Researcher: The target is a polyketide cyclase from Sulfolobaceae: MEKAYDFEVEAPPEVVRDYLMNPENLMKYIPHFKDLKRVDDGWELYVSWLFTIKLKVKRVFTNTDIIYLVEKSEGLIKIKSSLRFTIFPSKGGITIVRLVFFYDGPFESIVKGQADAFYRKGKEVFKTEMTKEKRIQEEQNGVKGEVSIYEMKTIFSGKINKDELEKYLEIAMVKSVNSTVVVILSDERNIIEIKFKGGELVAQKGDLDSLSSPITILIKQ

The starting design is a 64-residue minibinder: SSSEYVYPVEAFEYESPDGIRYELVFEDDDGKEEALVYTEREVREDEDEFRELLRRYGVRLRRR

Predicted complex (target, then binder):
């Protein structure tokens, strides 16, 4: 069973992406949600349905897509499911989000209703949080605007080893003397974003020490 | 949204050409039924869950 939902939010795509990358912002709006626990290779999601059901949750992502893979492969009820979010920048400070829900398991008619409830409640909360974030940013950004990474040109992309990382960061820092440069680094488990401006590191999301070779690098300017 | 829960209402044990099978019949809040069929191995692997589910909802396993 598969359902698609489209909606708009008044927020920059980066803010939307950051919100959707945190499963604590999403999973608690699943009907009968009980708990979400971080584990070594993802999360454990607990839902009180017939009895407490434990689901394994893994996140897979690109620059534009965030996919939560949700499964229960043991016990009497077996489930394979996914939540795929695709982020589409639009003009006028609006971001379009597409959610594709996939479900393979029993009780599809009930799950379809639960997906609708999850979407409606999650969207309502999401729009409220994005409105707050937009107001805060407008008050702070009244001095100058920042360029979205979706609007920046990729000046380099490739795969590198961890021992090459310092070299590329230095190149990005040098190139940032007269502009903003963003470096996106990813491996199988992590996405890290580093921002350079005026020849200095001005922001970092993620821990560089957590990266493993091979590392995909994108440098945007 | 009106139908948020399912409950086991019947359970059967029967023979098929490929061995013993177990059937759990579930009913939702609207009275709609769905059956899940298990192999003997599947029930054995999750025997505690199977017995607890039947006990919790007062469902007896019947031979068919």
């Amino acid at each position: 069973m598969e359902k698609a939902y489209d909606f708009e939010v008044e927020a920059p795509p980066e803010v939307v992406r950051d919100y959707l990358m945190n499963p604590e912002n999403l999973m608690k709006y699943i009907p009968h949600f009980k708990d979400l626990k971080r584990v070594d290779d993802g999360w454990e999601l607990y839902v009180s349905w017939l009895f407490t059901i434990k689901l394994k949750v893994k996140r897979v992502f690109t620059n534009t897509d965030i996919i939560y893979l949700v499964e229960k492969s043991e016990g009497l009820i077996k489930i394979k499911s996914s939540l795929r979010f695709t982020i589409f920048p639009s003009k006028g400070g609006i971001t379009i989000v597409r959610l594709v829900f996939f479900y393979d398991g029993p009780f599809e008619s009930i799950v379809k209703g639960q997906a609708d409830a999850f979407y409606r409640k999650g969207k309502e909360v999401f729009k409220t949080e994005m409105t707050k974030e937009k107001r805060i940013q407008e008050e702070q950004n009244g001095v100058k605007g920042e360029v979205s990474i979706y609007e920046m040109k990729t000046i380099f992309s490739g795969k590198i080893n961890k021992d090459e990382l310092e070299k590329y960061l230095e190149i990005a820092m040098v190139k940032s003397v007269n502009s903003t440069v963003v470096v996106i680094l990813s491996d199988e488990r992590n996405i890290i974003e580093i921002k350079f401006k005026g020849g200095e590191l001005v922001a970092q999301k993620g821990d560089l020490d957590s990266l493993s070779s091979p590392i995909t690098i994108l440098i945007k300017q | 949204s009106s139908s948020e829960y399912v409950y086991p209402v019947e359970a059967f044990e029967y023979e098929s050409p490929d061995g013993i099978r177990y059937e759990l019949v579930f009913e939702d809040d609207d009275g709609k039924e769905e059956a899940l069929v298990y192999t003997e191995r599947e029930v054995r692997e999750d025997e505690d869950e199977f017995r607890e589910l039947l006990r919790r909802y007062g469902v007896r396993l019947r031979r068919r």

How does it sit?

Modeller: The binder's strands cover the target's L50, P106, F107 and I110, using V6, F26, D28, E34 and L36. Its second helix, including E49 and L53, lies against the target loops bearing L50, F51, G75 and L76. Near the binder's N-terminus, E4 makes a backbone hydrogen bond to target Q114. These structures and all the outcomes are computed predictions, with no binding measured.

Researcher: Which way does binding move with Y5D and V59I?

Modeller: Neither way appreciably, as predicted. Binder loop residue 5 trades packing against target H32 for a hydrogen bond to it, perhaps an even exchange. Residue 59 has no lasting contact in either form. The start remains the running best.

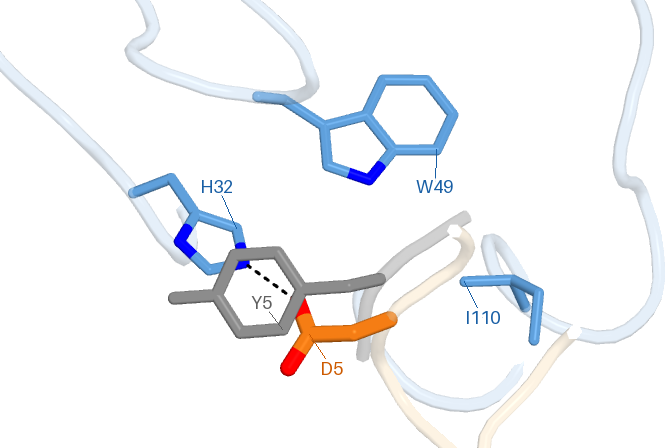
Y5D beside target H32, W49 and I110, with the old side chain gray, the new one orange and target residues blue. Each close-up shows one of several predicted models, with close polar atoms joined by dashes; the text counts only contacts that most of the models share.

Researcher: How does E34P with R56H fare?

Modeller: It is predicted to fare worse. On the binder's third strand, proline still rests against target F107 but loses glutamate's hydrogen bond to that backbone. In the helix, histidine only grazes target L50, whose backbone arginine bonded. Either loss could matter, despite a new bond from binder E49 to the backbone of target I77.

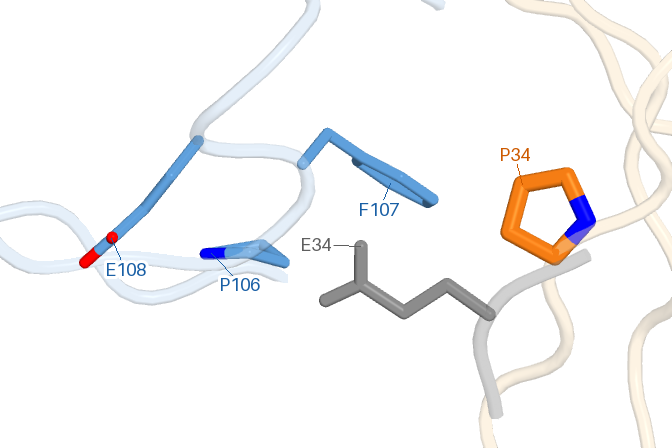
E34P beside target P106, F107 and E108.

Researcher: Do E4K and F26V reduce binding?

Modeller: Yes, predicted binding falls sharply, and the binder cannot be placed reliably. Valine may be too small to replace F26, which reaches from the second strand to target L50 and F107, but the charge reversal at binder position 4 could contribute.

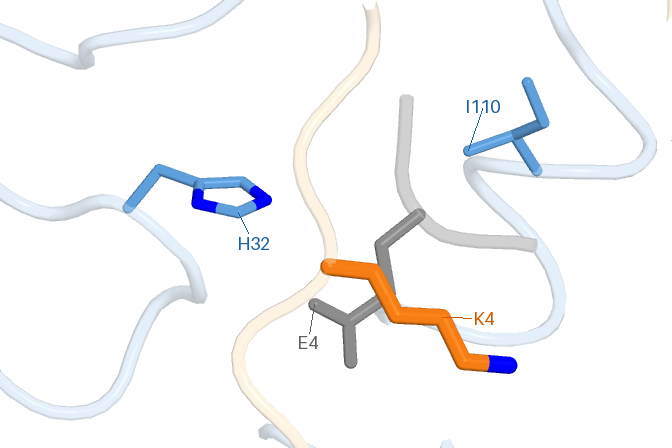
E4K beside target H32 and I110.

Researcher: What would you expect from D28N with E49L?

Modeller: Expect much weaker binding, with no dependable pose. Binder D28 lay against target I110, while E49 touched target F51, G75 and L76 and hydrogen-bonded to the L76 backbone. Leucine's side chain cannot form such bonds, which is one possible cause.

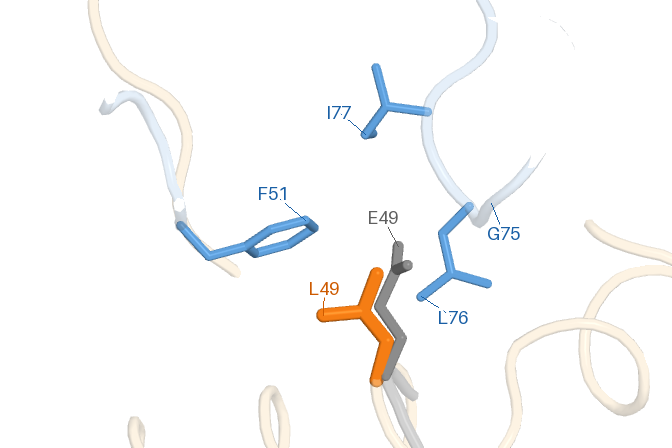
E49L, overlaid on the earlier pose, beside target F51, G75, L76 and I77.

Researcher: Does F26I with L53H outperform the running best?

Modeller: No, it is predicted to underperform badly, and its placement is uncertain. The swaps remove an aromatic ring beside target L50 and F107 and put a more polar side chain where leucine met target F51. Both plausibly disrupt hydrophobic packing.

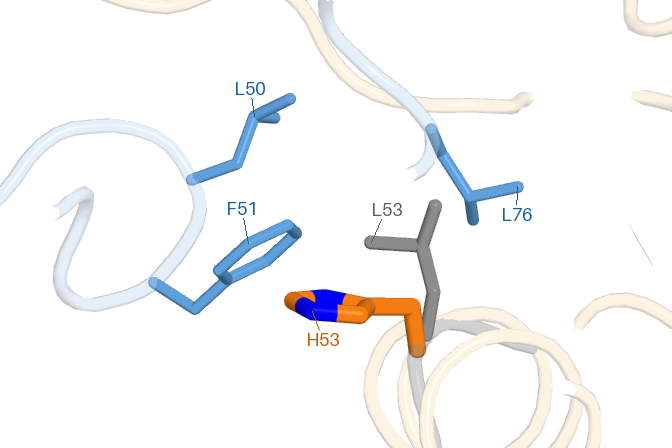
L53H, overlaid on the earlier pose, beside target L50, F51 and L76.

Researcher: In which direction do E4Y and E49T take binding?

Modeller: Downward, in the prediction. Tyrosine adds packing against target G113, Q114 and A117, plus backbone hydrogen bonds. Threonine, however, loses target G75 and the bond to L76, while binder L53 and Y57 lose their holds on target F51 and L50. Losses along the helix may outweigh the gains.

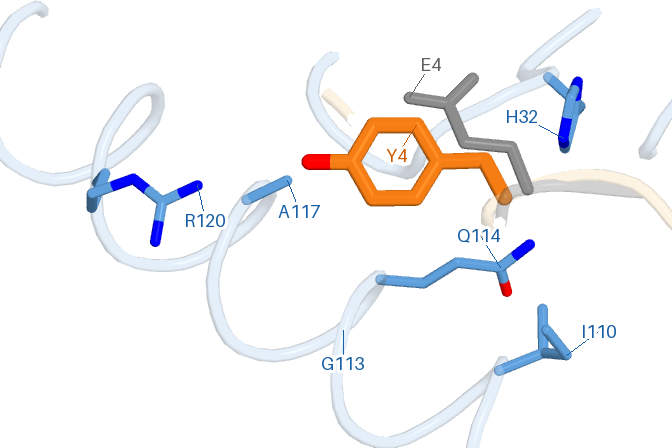
E4Y beside target H32, G113, Q114 and A117.

Researcher: How does Y38W with R56F compare?

Modeller: It fares better in the prediction and becomes the running best. On the third strand, tryptophan preserves tyrosine's packing and hydrogen bond with target L76. Phenylalanine gives up arginine's bond to pack against target L50 and F51, and binder E49 and L53 now reach target I77. Better coverage of these hydrophobic loops may explain the gain, though neither swap is isolated.

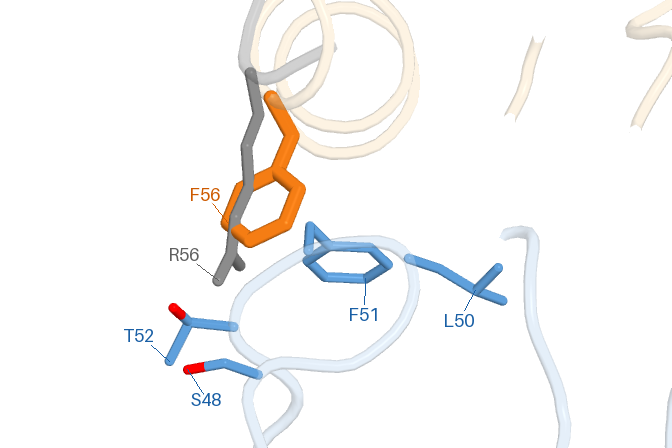
R56F, with the old binder overlaid on the new pose, beside target S48, L50, F51 and T52.

Researcher: Does adding S3P and D46N reduce binding?

Modeller: No, predicted binding increases, and both swaps carry forward. Proline settles against target I110, which serine only brushed, and may stiffen the binder's N-terminal loop. Loop residue 46 loses its charge but still touches target G75 and L76, so the contacts leave its share unclear.

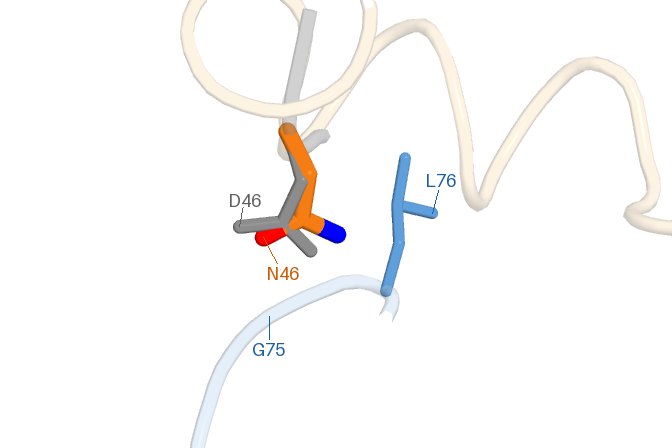
D46N beside target G75 and L76.

Researcher: What should I expect from E49S with L53I?

Modeller: Expect far weaker binding, without a trustworthy pose. In the running best, E49 forms a salt bridge with target K72 and bonds to the backbone of target L76 and I77, while L53 nestles among target L50, F51, L76 and I77. Serine lacks glutamate's reach and charge, and isoleucine's branching may fit poorly.

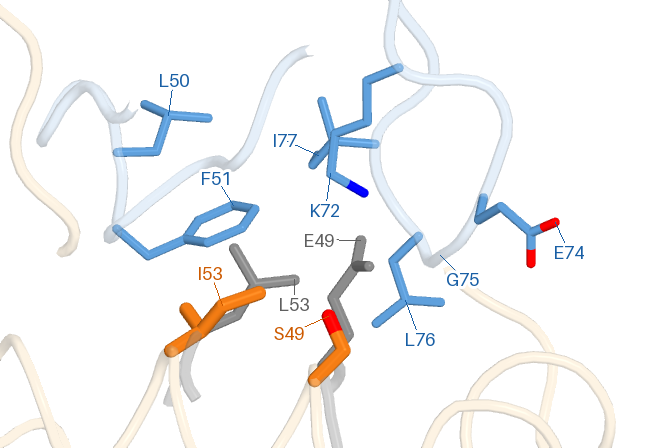
E49S and L53I beside target L50, F51, K72, L76 and I77.

Researcher: Does F26I with E49Q beat the running best?

Modeller: No, it is predicted to fall far short, and no reliable pose emerges. Glutamine keeps glutamate's length but cannot form the salt bridge with target K72. Since the ring against target L50 and F107 also goes, this step cannot single out charge.

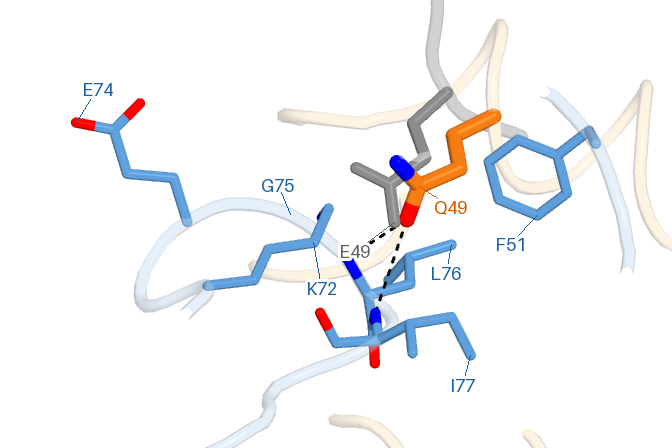
E49Q beside target F51, K72, L76 and I77.

Researcher: Which way does binding go with N46S and E49Y?

Modeller: Steeply downward, as modelled, with the pose unresolved. Serine may cover target G75 and L76 less well than asparagine, and a bulky, neutral tyrosine probably cannot reproduce glutamate's links to that loop and to target K72.

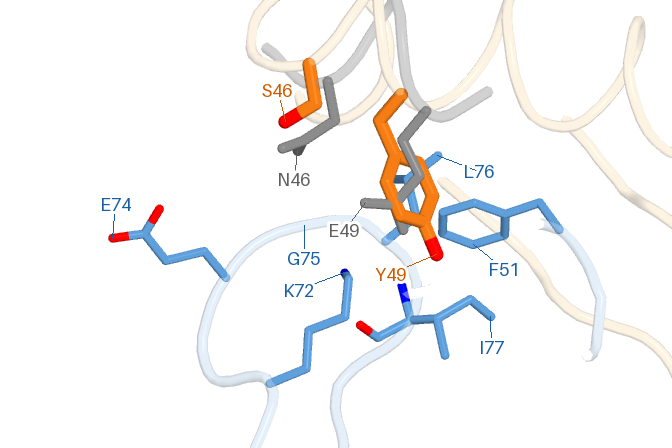
E49Y and N46S, overlaid on the earlier pose, beside target F51, K72, G75 and L76.

Researcher: How does E4K fare with F26M?

Modeller: Much worse, by prediction. Lysine keeps the backbone bond to target Q114 and touches target I110, but loses the salt bridge that E4 makes to target R120 in the running best. Methionine still meets target L50 and F107. Charge repulsion, loss of the ring's flat surface, or both could be responsible.

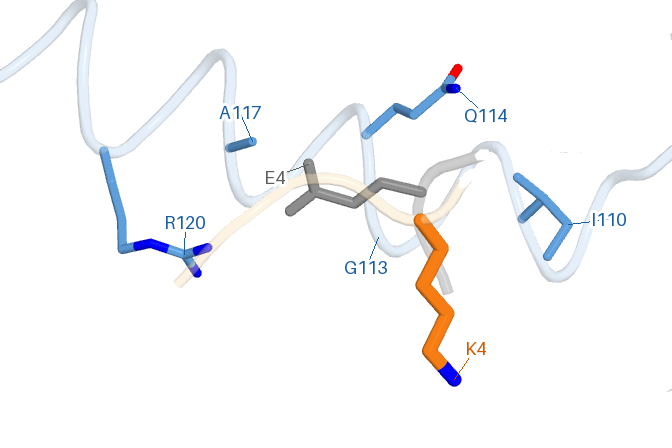
E4K beside target I110, Q114 and R120.

Researcher: Do E4M and P8L reduce binding?

Modeller: No, predicted binding rises greatly, making this the running best. Methionine also gives up the salt bridge to target R120, but packs against target P31, G113 and A117 and keeps the backbone bond. A flexible, nonpolar side chain seems to suit that patch. Binder residue 8 has no persistent contact before or after, yet replacing proline could help the first strand.

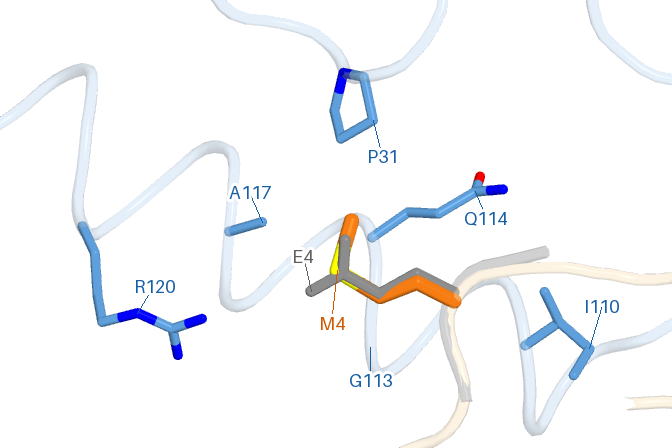
E4M beside target P31, G113, Q114, A117 and R120.

Researcher: What would you expect of N46F with E52L?

Modeller: Expect much weaker binding. Phenylalanine adds target E74 to the existing contacts with G75 and L76, and leucine in the helix touches target F51 as glutamate did. Farther off, binder P3 and M4 lose target I110 and A117, respectively. The local contacts do not explain so large a drop.

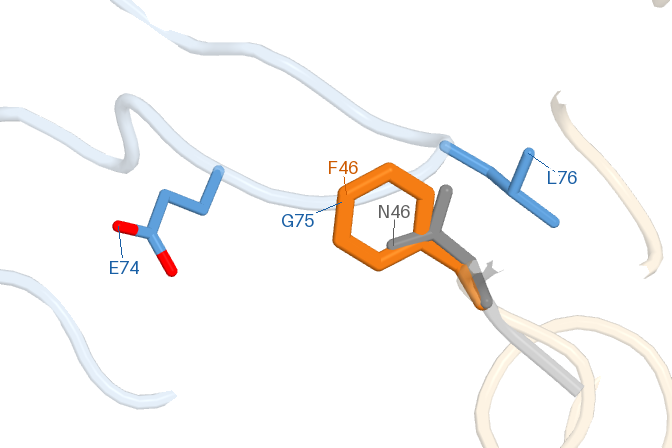
N46F beside target E74, G75 and L76.

Researcher: Does M4E with F56G outperform the running best?

Modeller: No, it is predicted to underperform by a wide margin. Glutamate regains target R120 but loses methionine's packing. Glycine abandons the contacts with target L50 and F51 and may loosen the binder's helix. The salt bridge apparently cannot offset those losses.

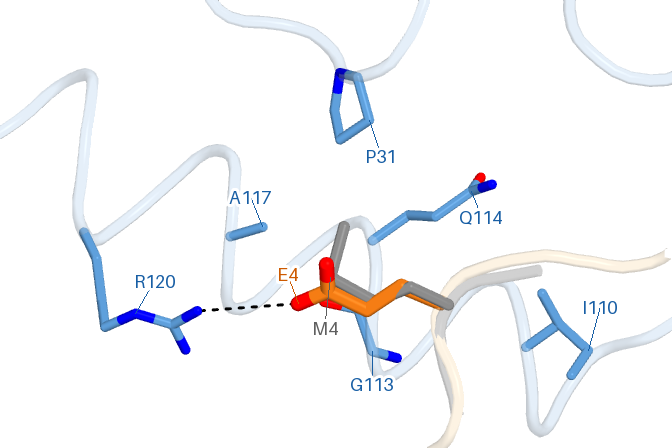
M4E beside target P31, G113, A117 and R120.

Researcher: In which direction do D30F and W38Y move binding?

Modeller: Sharply downward, in the prediction. Tyrosine keeps the packing and bond with target L76 but loses target I77, which W38 reaches in the running best. Binder M4 also slips off target A117. Loop residue 30 has no stable contact either way, but could affect the binder's fold, so the smaller ring may be only part of the cause.

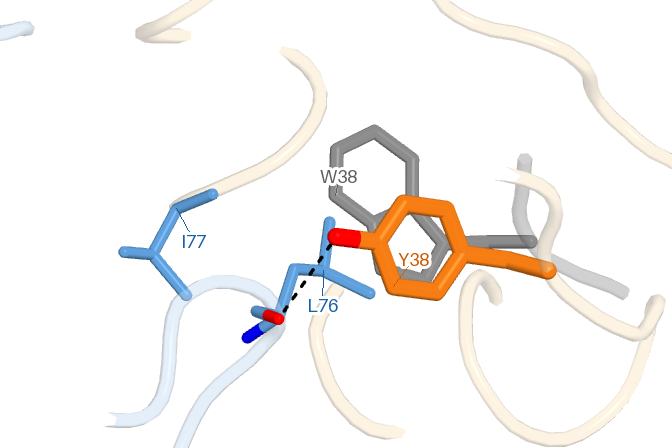
W38Y beside target L76 and I77.

Researcher: Which design is best overall?

Modeller: The one carrying S3P, E4M, P8L, Y38W, D46N and R56F, with a confidently modelled interface and far better predicted binding than the start: SSPMYVYLVEAFEYESPDGIRYELVFEDDDGKEEALVWTEREVRENEDEFRELLRFYGVRLRRR

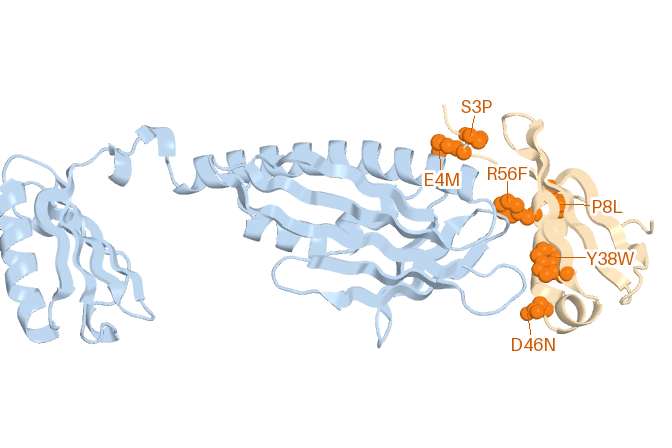
The final complex, with the target pale blue, the binder pale orange and side chains that differ from the start as orange spheres.

Researcher: What does this target want from a binder?

Modeller: The predictions favor broad hydrophobic coverage around a polar anchor, though paired swaps make each position's role an inference. The anchor is binder E49, which links target K72 with the backbone of L76 and I77. Around it, they favor binder W38 against target L76 and I77, N46 beside target G75, and binder L53 and F56 over target L50 and F51. Binder F26 supplies a ring against target F107, while nonpolar P3 and M4, accompanied by L8 off the interface, cover the target helix from I110 to A117.

They disfavor every variant tried that replaces binder E49, F26 or L53, along with the pairs containing lysine at 4, histidine or glycine at 56, or a return to tyrosine at 38. They also argue against adding hydrophobic bulk indiscriminately: N46F with E52L touches more of the target locally, yet is predicted to bind far worse.